# Fitting a minibinder to phosphoribosylamine--glycine ligase

A proline closes the target chain, presenting a nonpolar ring and a terminal backbone to any protein that docks beside it. Nearby lie helices bearing acidic and amide side chains. This site belongs to phosphoribosylamine--glycine ligase from Corynebacterium, and the sequence used here may represent just one domain.

Target: MSSVFTKIINGELPGRFIYRDDKVAAFLTIEPVAYGHTLVVPVEEVDKWTDIDQATWADMNDIAQQIGDGVIECFGSERAGYMIAGFEVPHAHIHIFPANDMSGYNLSTIMAADETDPAKMDDAAAKLRNFLGTDQNGYLP

Starting binder: GAFEEFLADITQLARDGELTKYRFNKSVHNFLKRARRELANGTLSVEEHNALSEEIVAKARELLEGAGFSEDEIENILDVLRGQLERAGR

Predicted complex (target, then binder):
Amino acid sequence: MSSVFTKIINGELPGRFIYRDDKVAAFLTIEPVAYGHTLVVPVEEVDKWTDIDQATWADMNDIAQQIGDGVIECFGSERAGYMIAGFEVPHAHIHIFPANDMSGYNLSTIMAADETDPAKMDDAAAKLRNFLGTDQNGYLP
Amino acid sequence: GAFEEFLADITQLARDGELTKYRFNKSVHNFLKRARRELANGTLSVEEHNALSEEIVAKARELLEGAGFSEDEIENILDVLRGQLERAGR
């Protein structure tokens, strides 16, 4: 049984990767609260974030912090949002998103996939990759 | 300042045999974060940033070579670093 995030990581489903290595992947959510909304996930399929191997958890948070800085720099938001919910997809994921108020912490405010502009999604991914120094597939050079 | 601390960090990583792509990237991120703060608060001028950027790229090359990165890897890493430095400076 494989989660939707595992399918994205394996290439079975498309993804706009910001960062990836053997332990951590980060890609744009297709239902963002704002352009730049990124999910940081372990490559290993672990349901609850409290069960993630501690070394992987640390690497995830190093990458999450870099993406948070990138979100502020690239999109000009006052803050970067950081949230873990975990009730929809049984694969741990950290939400990082541009935030100017509390509204982004309400996931009912997402844009549905057909409400997003693909060009703006591509642009957001490119900006965050350039900020982190990763290639178009999310890998370090 | 940010440049001296970055150089010290990557030099120590290289000395310890720990200068990996991940560790180098993390060091660059921390360096640029501080450099942006110093530019914003005026303790680092854009002119100083640009001048030091050329020097730091040359020094990073030496350390990456000593750490055993291939010539192609080094050119890719440095091309990315140059772009990051340029964006941070303006």

Every structure and binding outcome below is a prediction, and none comes from measurement.

The 90-residue binder initially engages the target through helices 2 and 4. On helix 2, K21 rests against target P141, Y22 and K26 meet target D62, N25 hydrogen-bonds to target Q66, H29 and K33 meet target D69, and R36 lies against target F131. On helix 4, I77 and V80 touch target P141, while Q84 and R87 hydrogen-bond to the backbone of target F131 and N130, respectively.

Each design applies swaps to the template, the best binder so far, and is compared with it. Swaps always refer to binder residues.

## 1. H29Y + Q84R

The H29Y + Q84R variant is predicted to bind the target far more strongly. On helix 2, tyrosine preserves the histidine's packing against target Q66 and D69 and its hydrogen bond to D69, but leaves target F131. On helix 4, the longer R84 keeps the bond to the F131 backbone, adds one to the backbone of target L132, and lies against L132 and G133.

Arginine suits a row of backbone carbonyls because it can donate several hydrogen bonds at once. That may explain the gain, though neither swap is tested alone. Binder N25 loses its bond to target Q66, and binder K33 its packing against D69. This design becomes the template.

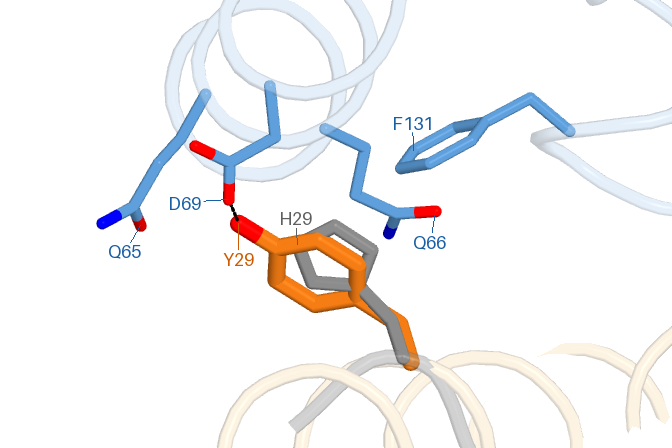
H29Y beside target Q65, Q66, D69 and F131, with the old side chain gray, the new one orange and target residues blue. Here and below, any dashes link polar atoms that lie close in one sampled model; the description keeps to bonds found in a majority of the models.

## 2. Y22M + K26E + I77S

In the models, Y22M + K26E + I77S looks like a large step backward. No reliable docking arrangement emerges, so only the old contacts can guide us. Y22 lies against target D59 and hydrogen-bonds to D62, K26 forms a salt bridge with D62, and I77 touches target P141. Removing a ring, reversing a charge and shrinking a nonpolar side chain could each contribute. The template stands.

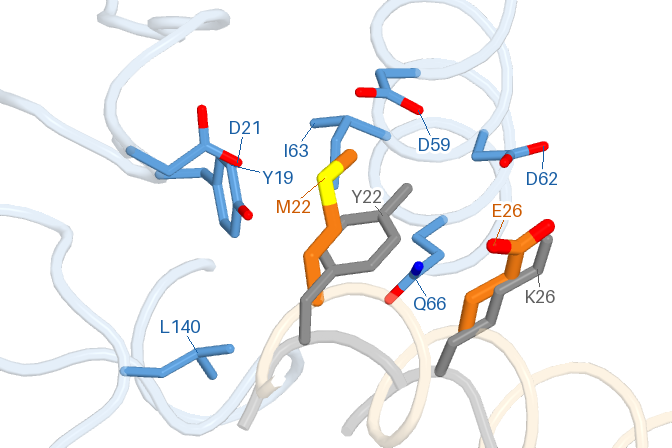
Y22M and K26E with target Y19, D21, D59, D62, I63, Q66 and L140.

## 3. K26E + E71P + E86L

Grafting K26E + E71P + E86L onto the template loosens its predicted grip. The salt bridge from position 26 gives way to a glutamate close to target D62, placing negative charge beside negative charge. Binder N25 regains its bond to target Q66, but the design is still dropped.

Repulsion is the likeliest explanation, since positions 71 and 86 make no lasting target contact. Proline could, however, also disturb helix 4.

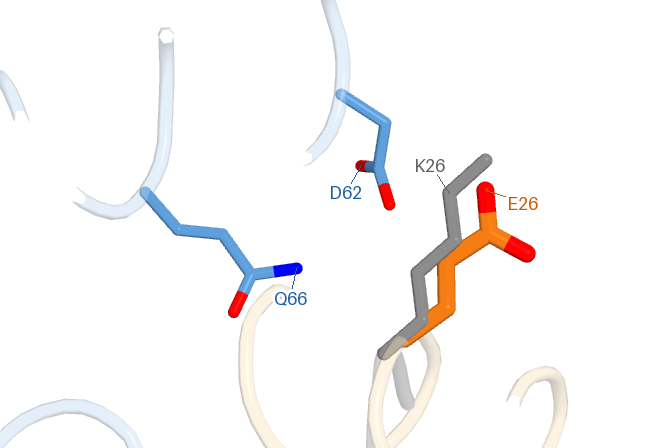
K26E with target D62 and Q66.

## 4. N25Q + R87I

Should the binder carry N25Q + R87I, its affinity is expected to fall. Glutamine keeps the asparagine's contact with target L140 and adds hydrogen bonds to target Q66 and the L132 backbone. Near the end of helix 4, however, isoleucine loses both the packing and the backbone bond that R87 makes with target N130. Binder R36 also leaves target F131.

These losses plausibly outweigh the new bonds, and neither swap is kept.

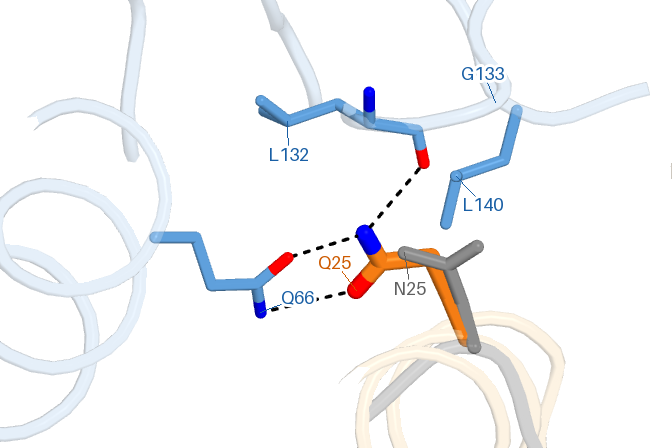
N25Q with target Q66, L132, G133 and L140.

## 5. Y29T + R36W + N76M

The Y29T + R36W + N76M variant is computed to bind far more weakly, and its position on the target is uncertain. Threonine is probably too short to replace Y29 against target Q66 and D69. Tryptophan puts a rigid ring where flexible R36 touches target F131, while N76 only grazes target P141 in the template. The effects cannot be separated, and the design is set aside.

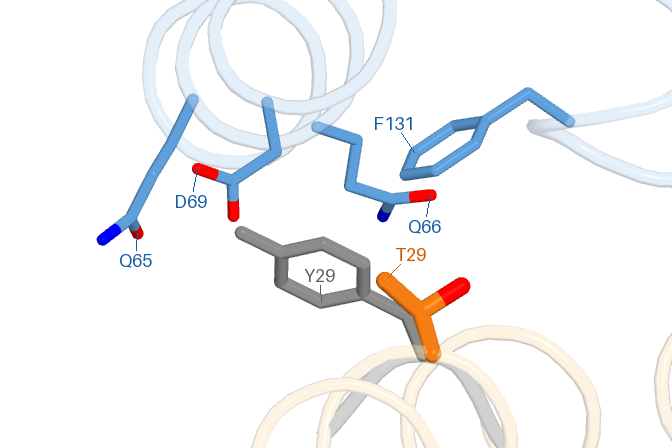
Y29T with target Q65, Q66, D69 and F131, the variant laid onto the earlier design's pose.

## 6. N25L + R87Q

N25L + R87Q looks like a major setback in the prediction, which finds no dependable pose. Leucine might seem a natural partner for target L140, which N25 touches, but it cannot hydrogen-bond to the polar groups nearby. Glutamine can donate hydrogen bonds, yet lacks the length and charge that R87 brings to target N130. Either change could matter, and the template is retained.

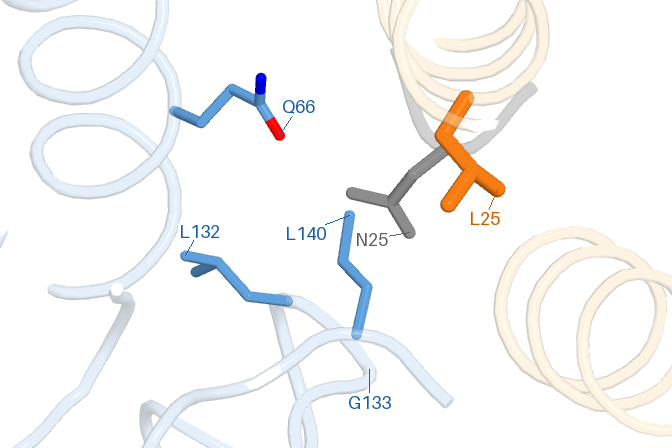
N25L with target Q66, L132, G133 and L140.

## 7. K26L + R87L

Adding K26L + R87L weakens the modelled hold on the target. L26 merely brushes target D62 and Q66, with no salt bridge. L87 likewise skims target N130 and F131 without the backbone hydrogen bond. Leucine supplies neither charge nor a side-chain donor, and apparently gains too little packing to compensate. Both lysine and arginine stay in the template.

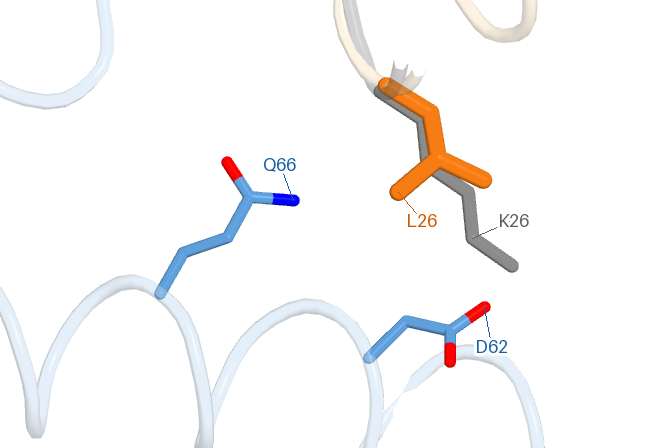
K26L with target D62 and Q66.

## 8. N25E + Y29F

With N25E + Y29F, predicted affinity falls steeply, and no convincing complex forms. Phenylalanine retains the ring of Y29 but lacks the hydroxyl for bonding to target D69. Glutamate replaces the neutral N25, beside target L140, and brings negative charge toward an already acidic surface. Both are plausible liabilities, and neither is carried forward.

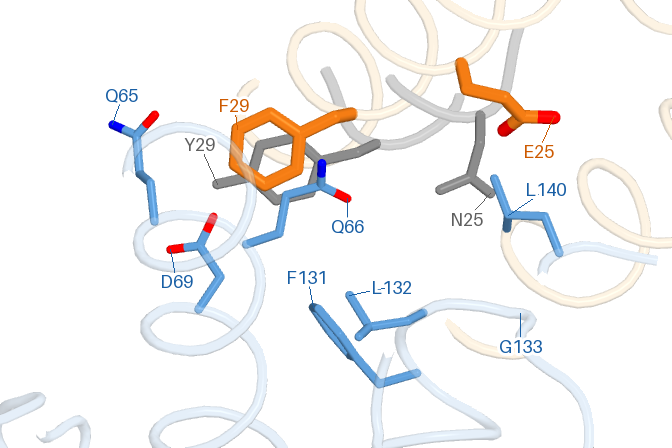
Y29F and N25E with target Q65, Q66, D69, F131, L132, G133 and L140.

## 9. Y22F + A67S

The Y22F + A67S variant is predicted to bind more strongly. Position 22 gives up its hydrogen bond to target D62, but its packing spreads from target D59 to include Y19, D62 and I63. Binder N25 recovers its bond to target Q66, while binder R36 slips away from target F131.

Without the hydroxyl, the ring seems to settle better against the target's aromatic and aliphatic side chains. S67 sits in a loop with no stable target contact, so Y22F is the likelier cause, although it is not isolated. Both swaps enter the template.

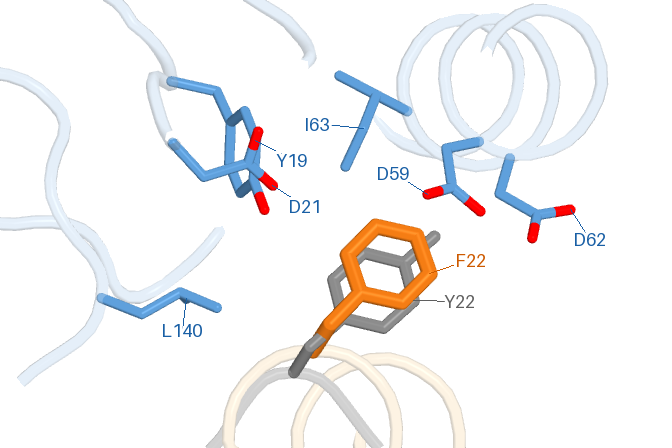
Y22F with target Y19, D21, D59, D62, I63 and L140.

## 10. K33I + N76V

By prediction, K33I + N76V is a large step backward. Isoleucine abolishes the salt bridge from K33 to target D69 and makes only glancing contact with Q65 and D69. On helix 4, valine fits against target P141 more closely than asparagine does.

Other binder residues adjust: R36 pairs with target D69, Y29 touches Q65, and R84 bonds to Q66 while leaving G133. The result suggests that these new contacts cannot replace the lysine's, although N76V may share responsibility. The template is unchanged.

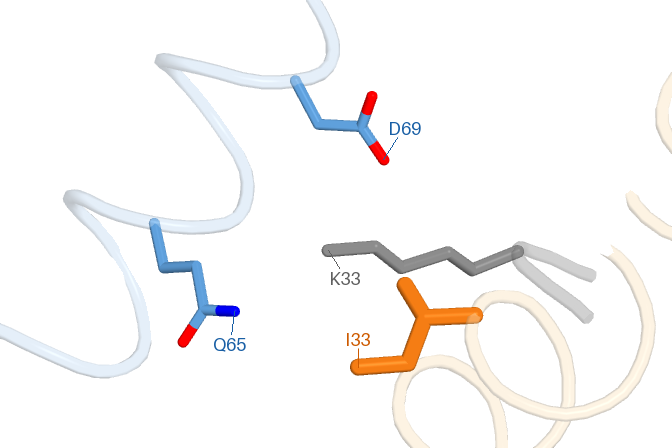
K33I with target Q65 and D69.

## 11. N25T + R36E

Introducing N25T + R36E greatly loosens the computed grip, leaving no trustworthy pose. N25 bonds to target Q66 and touches L140, and the shorter, branched threonine may be unable to do both. R36 has only slight contact with target F131, but a glutamate there could be repelled by target D69 and E73. The design is discarded.

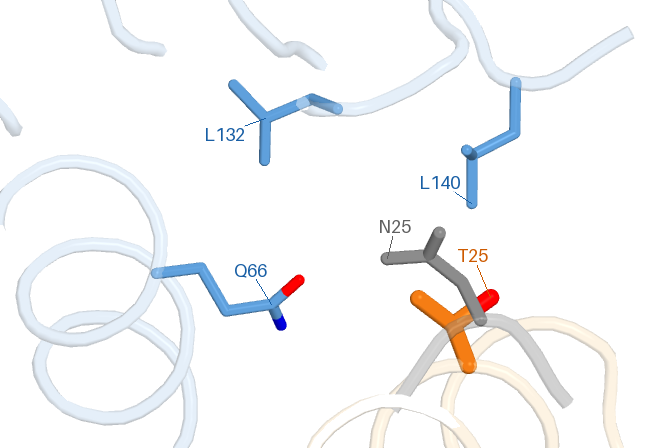
N25T with target Q66, L132 and L140.

## 12. K21S + Y29F

If the binder takes K21S + Y29F, its expected affinity drops sharply. Serine keeps the contact with target L140 and the bond to the P141 backbone, but loses the lysine's packing against P141. F29 lies against target Q65, Q66 and D69 without hydrogen-bonding to D69.

Losses spread further: binder K33 parts from target D69, V80 from P141, and R84 from the F131 backbone, although binder E73 now touches P141. Unlike the hydroxyl at position 22, the one at 29 appears useful, with the caveat that K21 changes too. The template stands.

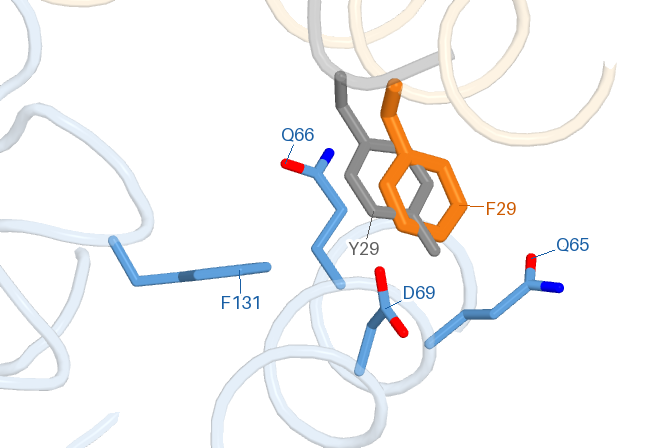
Y29F with target Q65, Q66, D69 and F131.

## 13. N25I + Y29N

The N25I + Y29N variant is modelled as binding far more weakly, with no settled placement on the target. Isoleucine cannot reproduce the bond from N25 to target Q66. Asparagine at 29 can donate a hydrogen bond, but lacks the tyrosine's reach and broad face against target Q66 and D69. Polarity alone may be insufficient there. Neither swap is adopted.

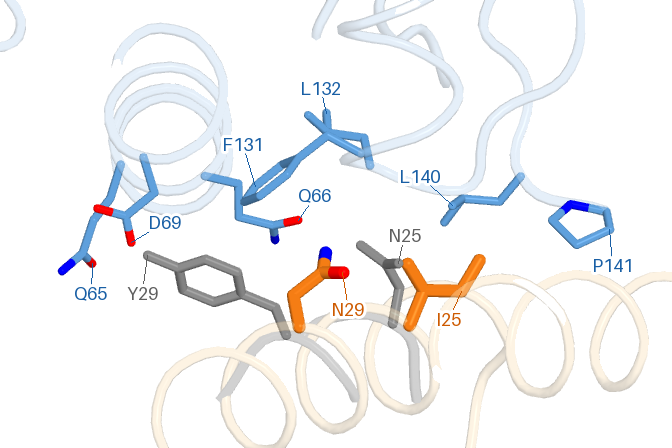
Y29N and N25I with target Q65, Q66, D69, F131, L132, L140 and P141, the variant laid onto the earlier design's pose.

## 14. Y29R + R87Q

Y29R + R87Q looks much poorer in the calculation. Arginine could in principle pair with target D69, but it replaces the ring of Y29 with a flexible chain. Glutamine again displaces the arginine that bonds to the target N130 backbone. With no credible pose, the cause remains open, and the template is kept.

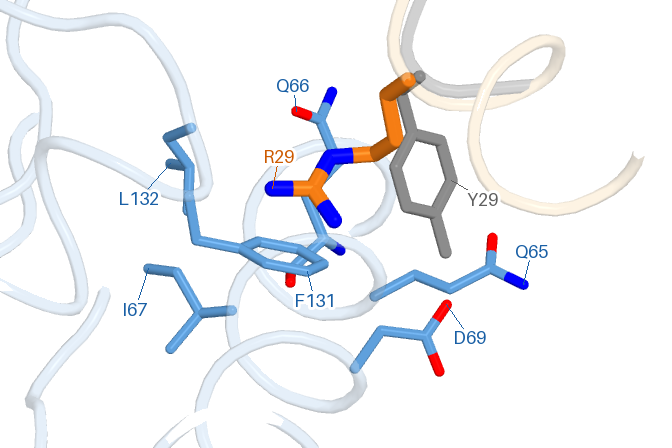
Y29R with target Q65, Q66, I67, D69, F131 and L132, the variant laid onto the earlier design's pose.

## 15. F22M + Y29F + V80I

Placing F22M + Y29F + V80I on the template severely weakens its predicted hold, and the docking becomes uncertain. Methionine removes the flat ring lying against target Y19, D59, D62 and I63. F29 cannot bond to target D69, and isoleucine adds bulk where V80 meets target G133 and P141. Individually conservative swaps can evidently be costly together. None is retained.

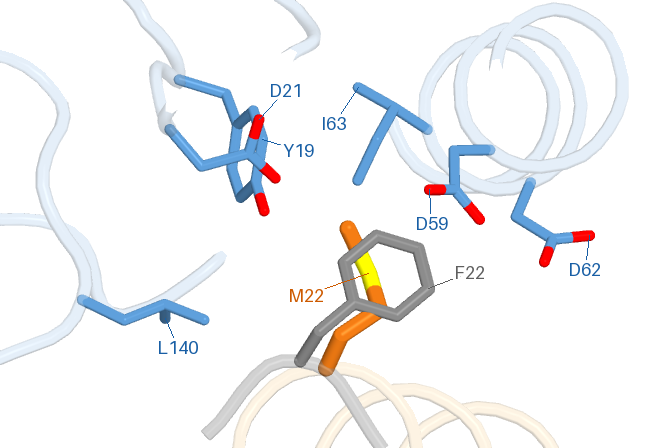
F22M with target Y19, D21, D59, D62, I63 and L140.

## 16. Y29R + D79E

Should the binder carry Y29R + D79E, its computed affinity falls a long way. R29 forms salt bridges with target D62 and D69, and both touches and hydrogen-bonds to Q65. But the binder shifts: K21 abandons target L140 and P141 for N130, and F22 meets Q66.

Position 79 has no persistent target contact before or after, which points toward Y29R. Attractive local charge pairs may come at the expense of the overall fit. The template stays.

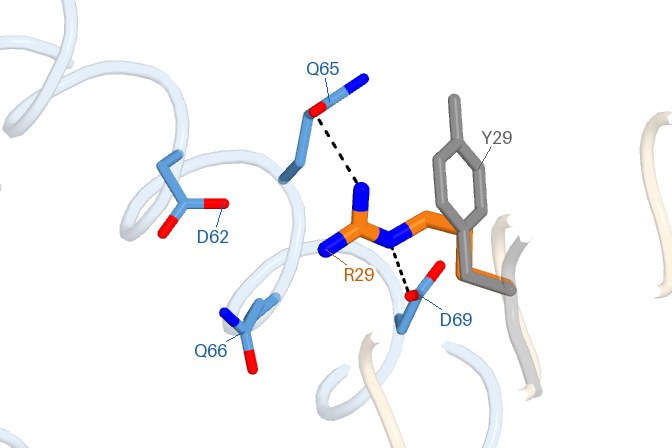
Y29R with target D62, Q65, Q66 and D69, the old binder laid onto the new pose.

## 17. N30L + F31L + E54R

The N30L + F31L + E54R variant is predicted to bind more strongly. Positions 30 and 31 on helix 2 and position 54 on helix 3 make no sustained target contact in either design, so the contacts do not explain the gain. Leucine favors helices more than asparagine does, and E54R makes the binder more positive opposite an acidic site, but these are only possibilities. All three swaps join the template.

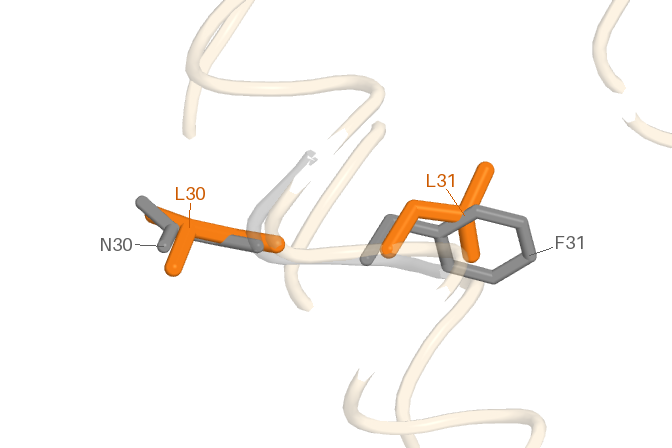
N30L and F31L, with no target residue close enough to be drawn.

## 18. K21R + Y29H

In the models, K21R + Y29H looks like a substantial loss. R21 leaves target L140 and P141, bonding instead to the N130 and F131 backbone and lying against F131 and G133. H29 keeps a hydrogen bond to target D69 but trades packing on Q66 and D69 for contact and a bond with Q65.

The whole binder moves. F22 leaves target D59 for Q66 and L140, N25 leaves L140, and K26 loses its packing against D62. Preserving charge and hydrogen-bonding ability apparently does not guarantee the same fit. Neither swap is kept.

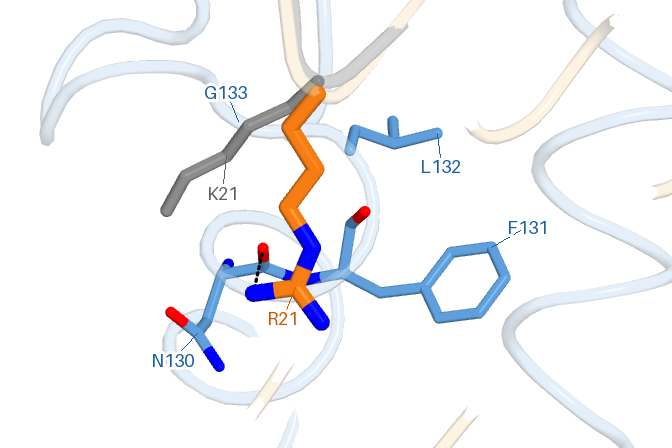
K21R with target N130, F131, L132 and G133, the old binder laid onto the new pose.

## The resulting binder

Design 17 is the best overall, carrying Y22F + H29Y + N30L + F31L + E54R + A67S + Q84R. Its interface is modelled with confidence, and it is predicted to bind far better than the starting design.

Final binder: GAFEEFLADITQLARDGELTKFRFNKSVYLLLKRARRELANGTLSVEEHNALSREIVAKARELLEGSGFSEDEIENILDVLRGRLERAGR

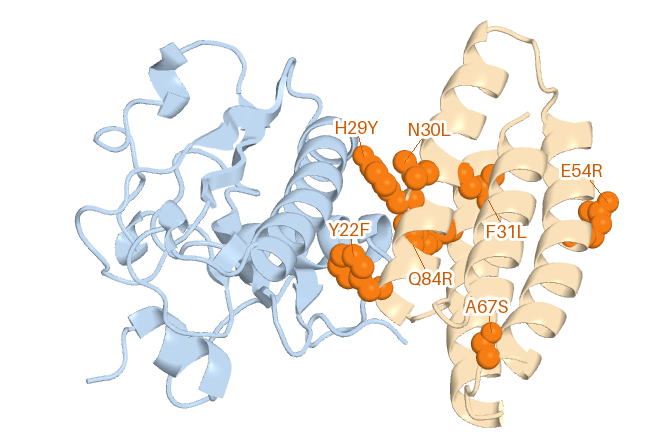
The final complex, with the target pale blue, the binder pale orange and side chains that differ from the start as orange spheres.

## What the target wants

Along binder helix 2, the predictions favor a nonpolar ring at 22 against target Y19, D59 and I63, and a tyrosine at 29 that covers target Q66 and hydrogen-bonds to D69. They favor positive charges facing the acidic side chains: K26 for target D62, K33 for D69 and, less certainly, R36 for E73. K21 holds the target's terminal L140 and P141, while the small amide of N25 spans target Q66 and L140.

Along binder helix 4, the favored arrangement places N76, I77 and V80 around target P141, with long hydrogen-bond donors beyond them. R84 meets the backbone of target F131 and L132, and R87 that of N130.

The predictions discourage acidic or aliphatic replacements for the charge-pairing lysines, methionine at 22, and any of the tested substitutes for K21, N25, Y29 or R87. Because swaps always come in combination, these preferences are inferences, firmest where they recur. New contacts that accompany a shift away from the target's terminal proline deserve particular caution.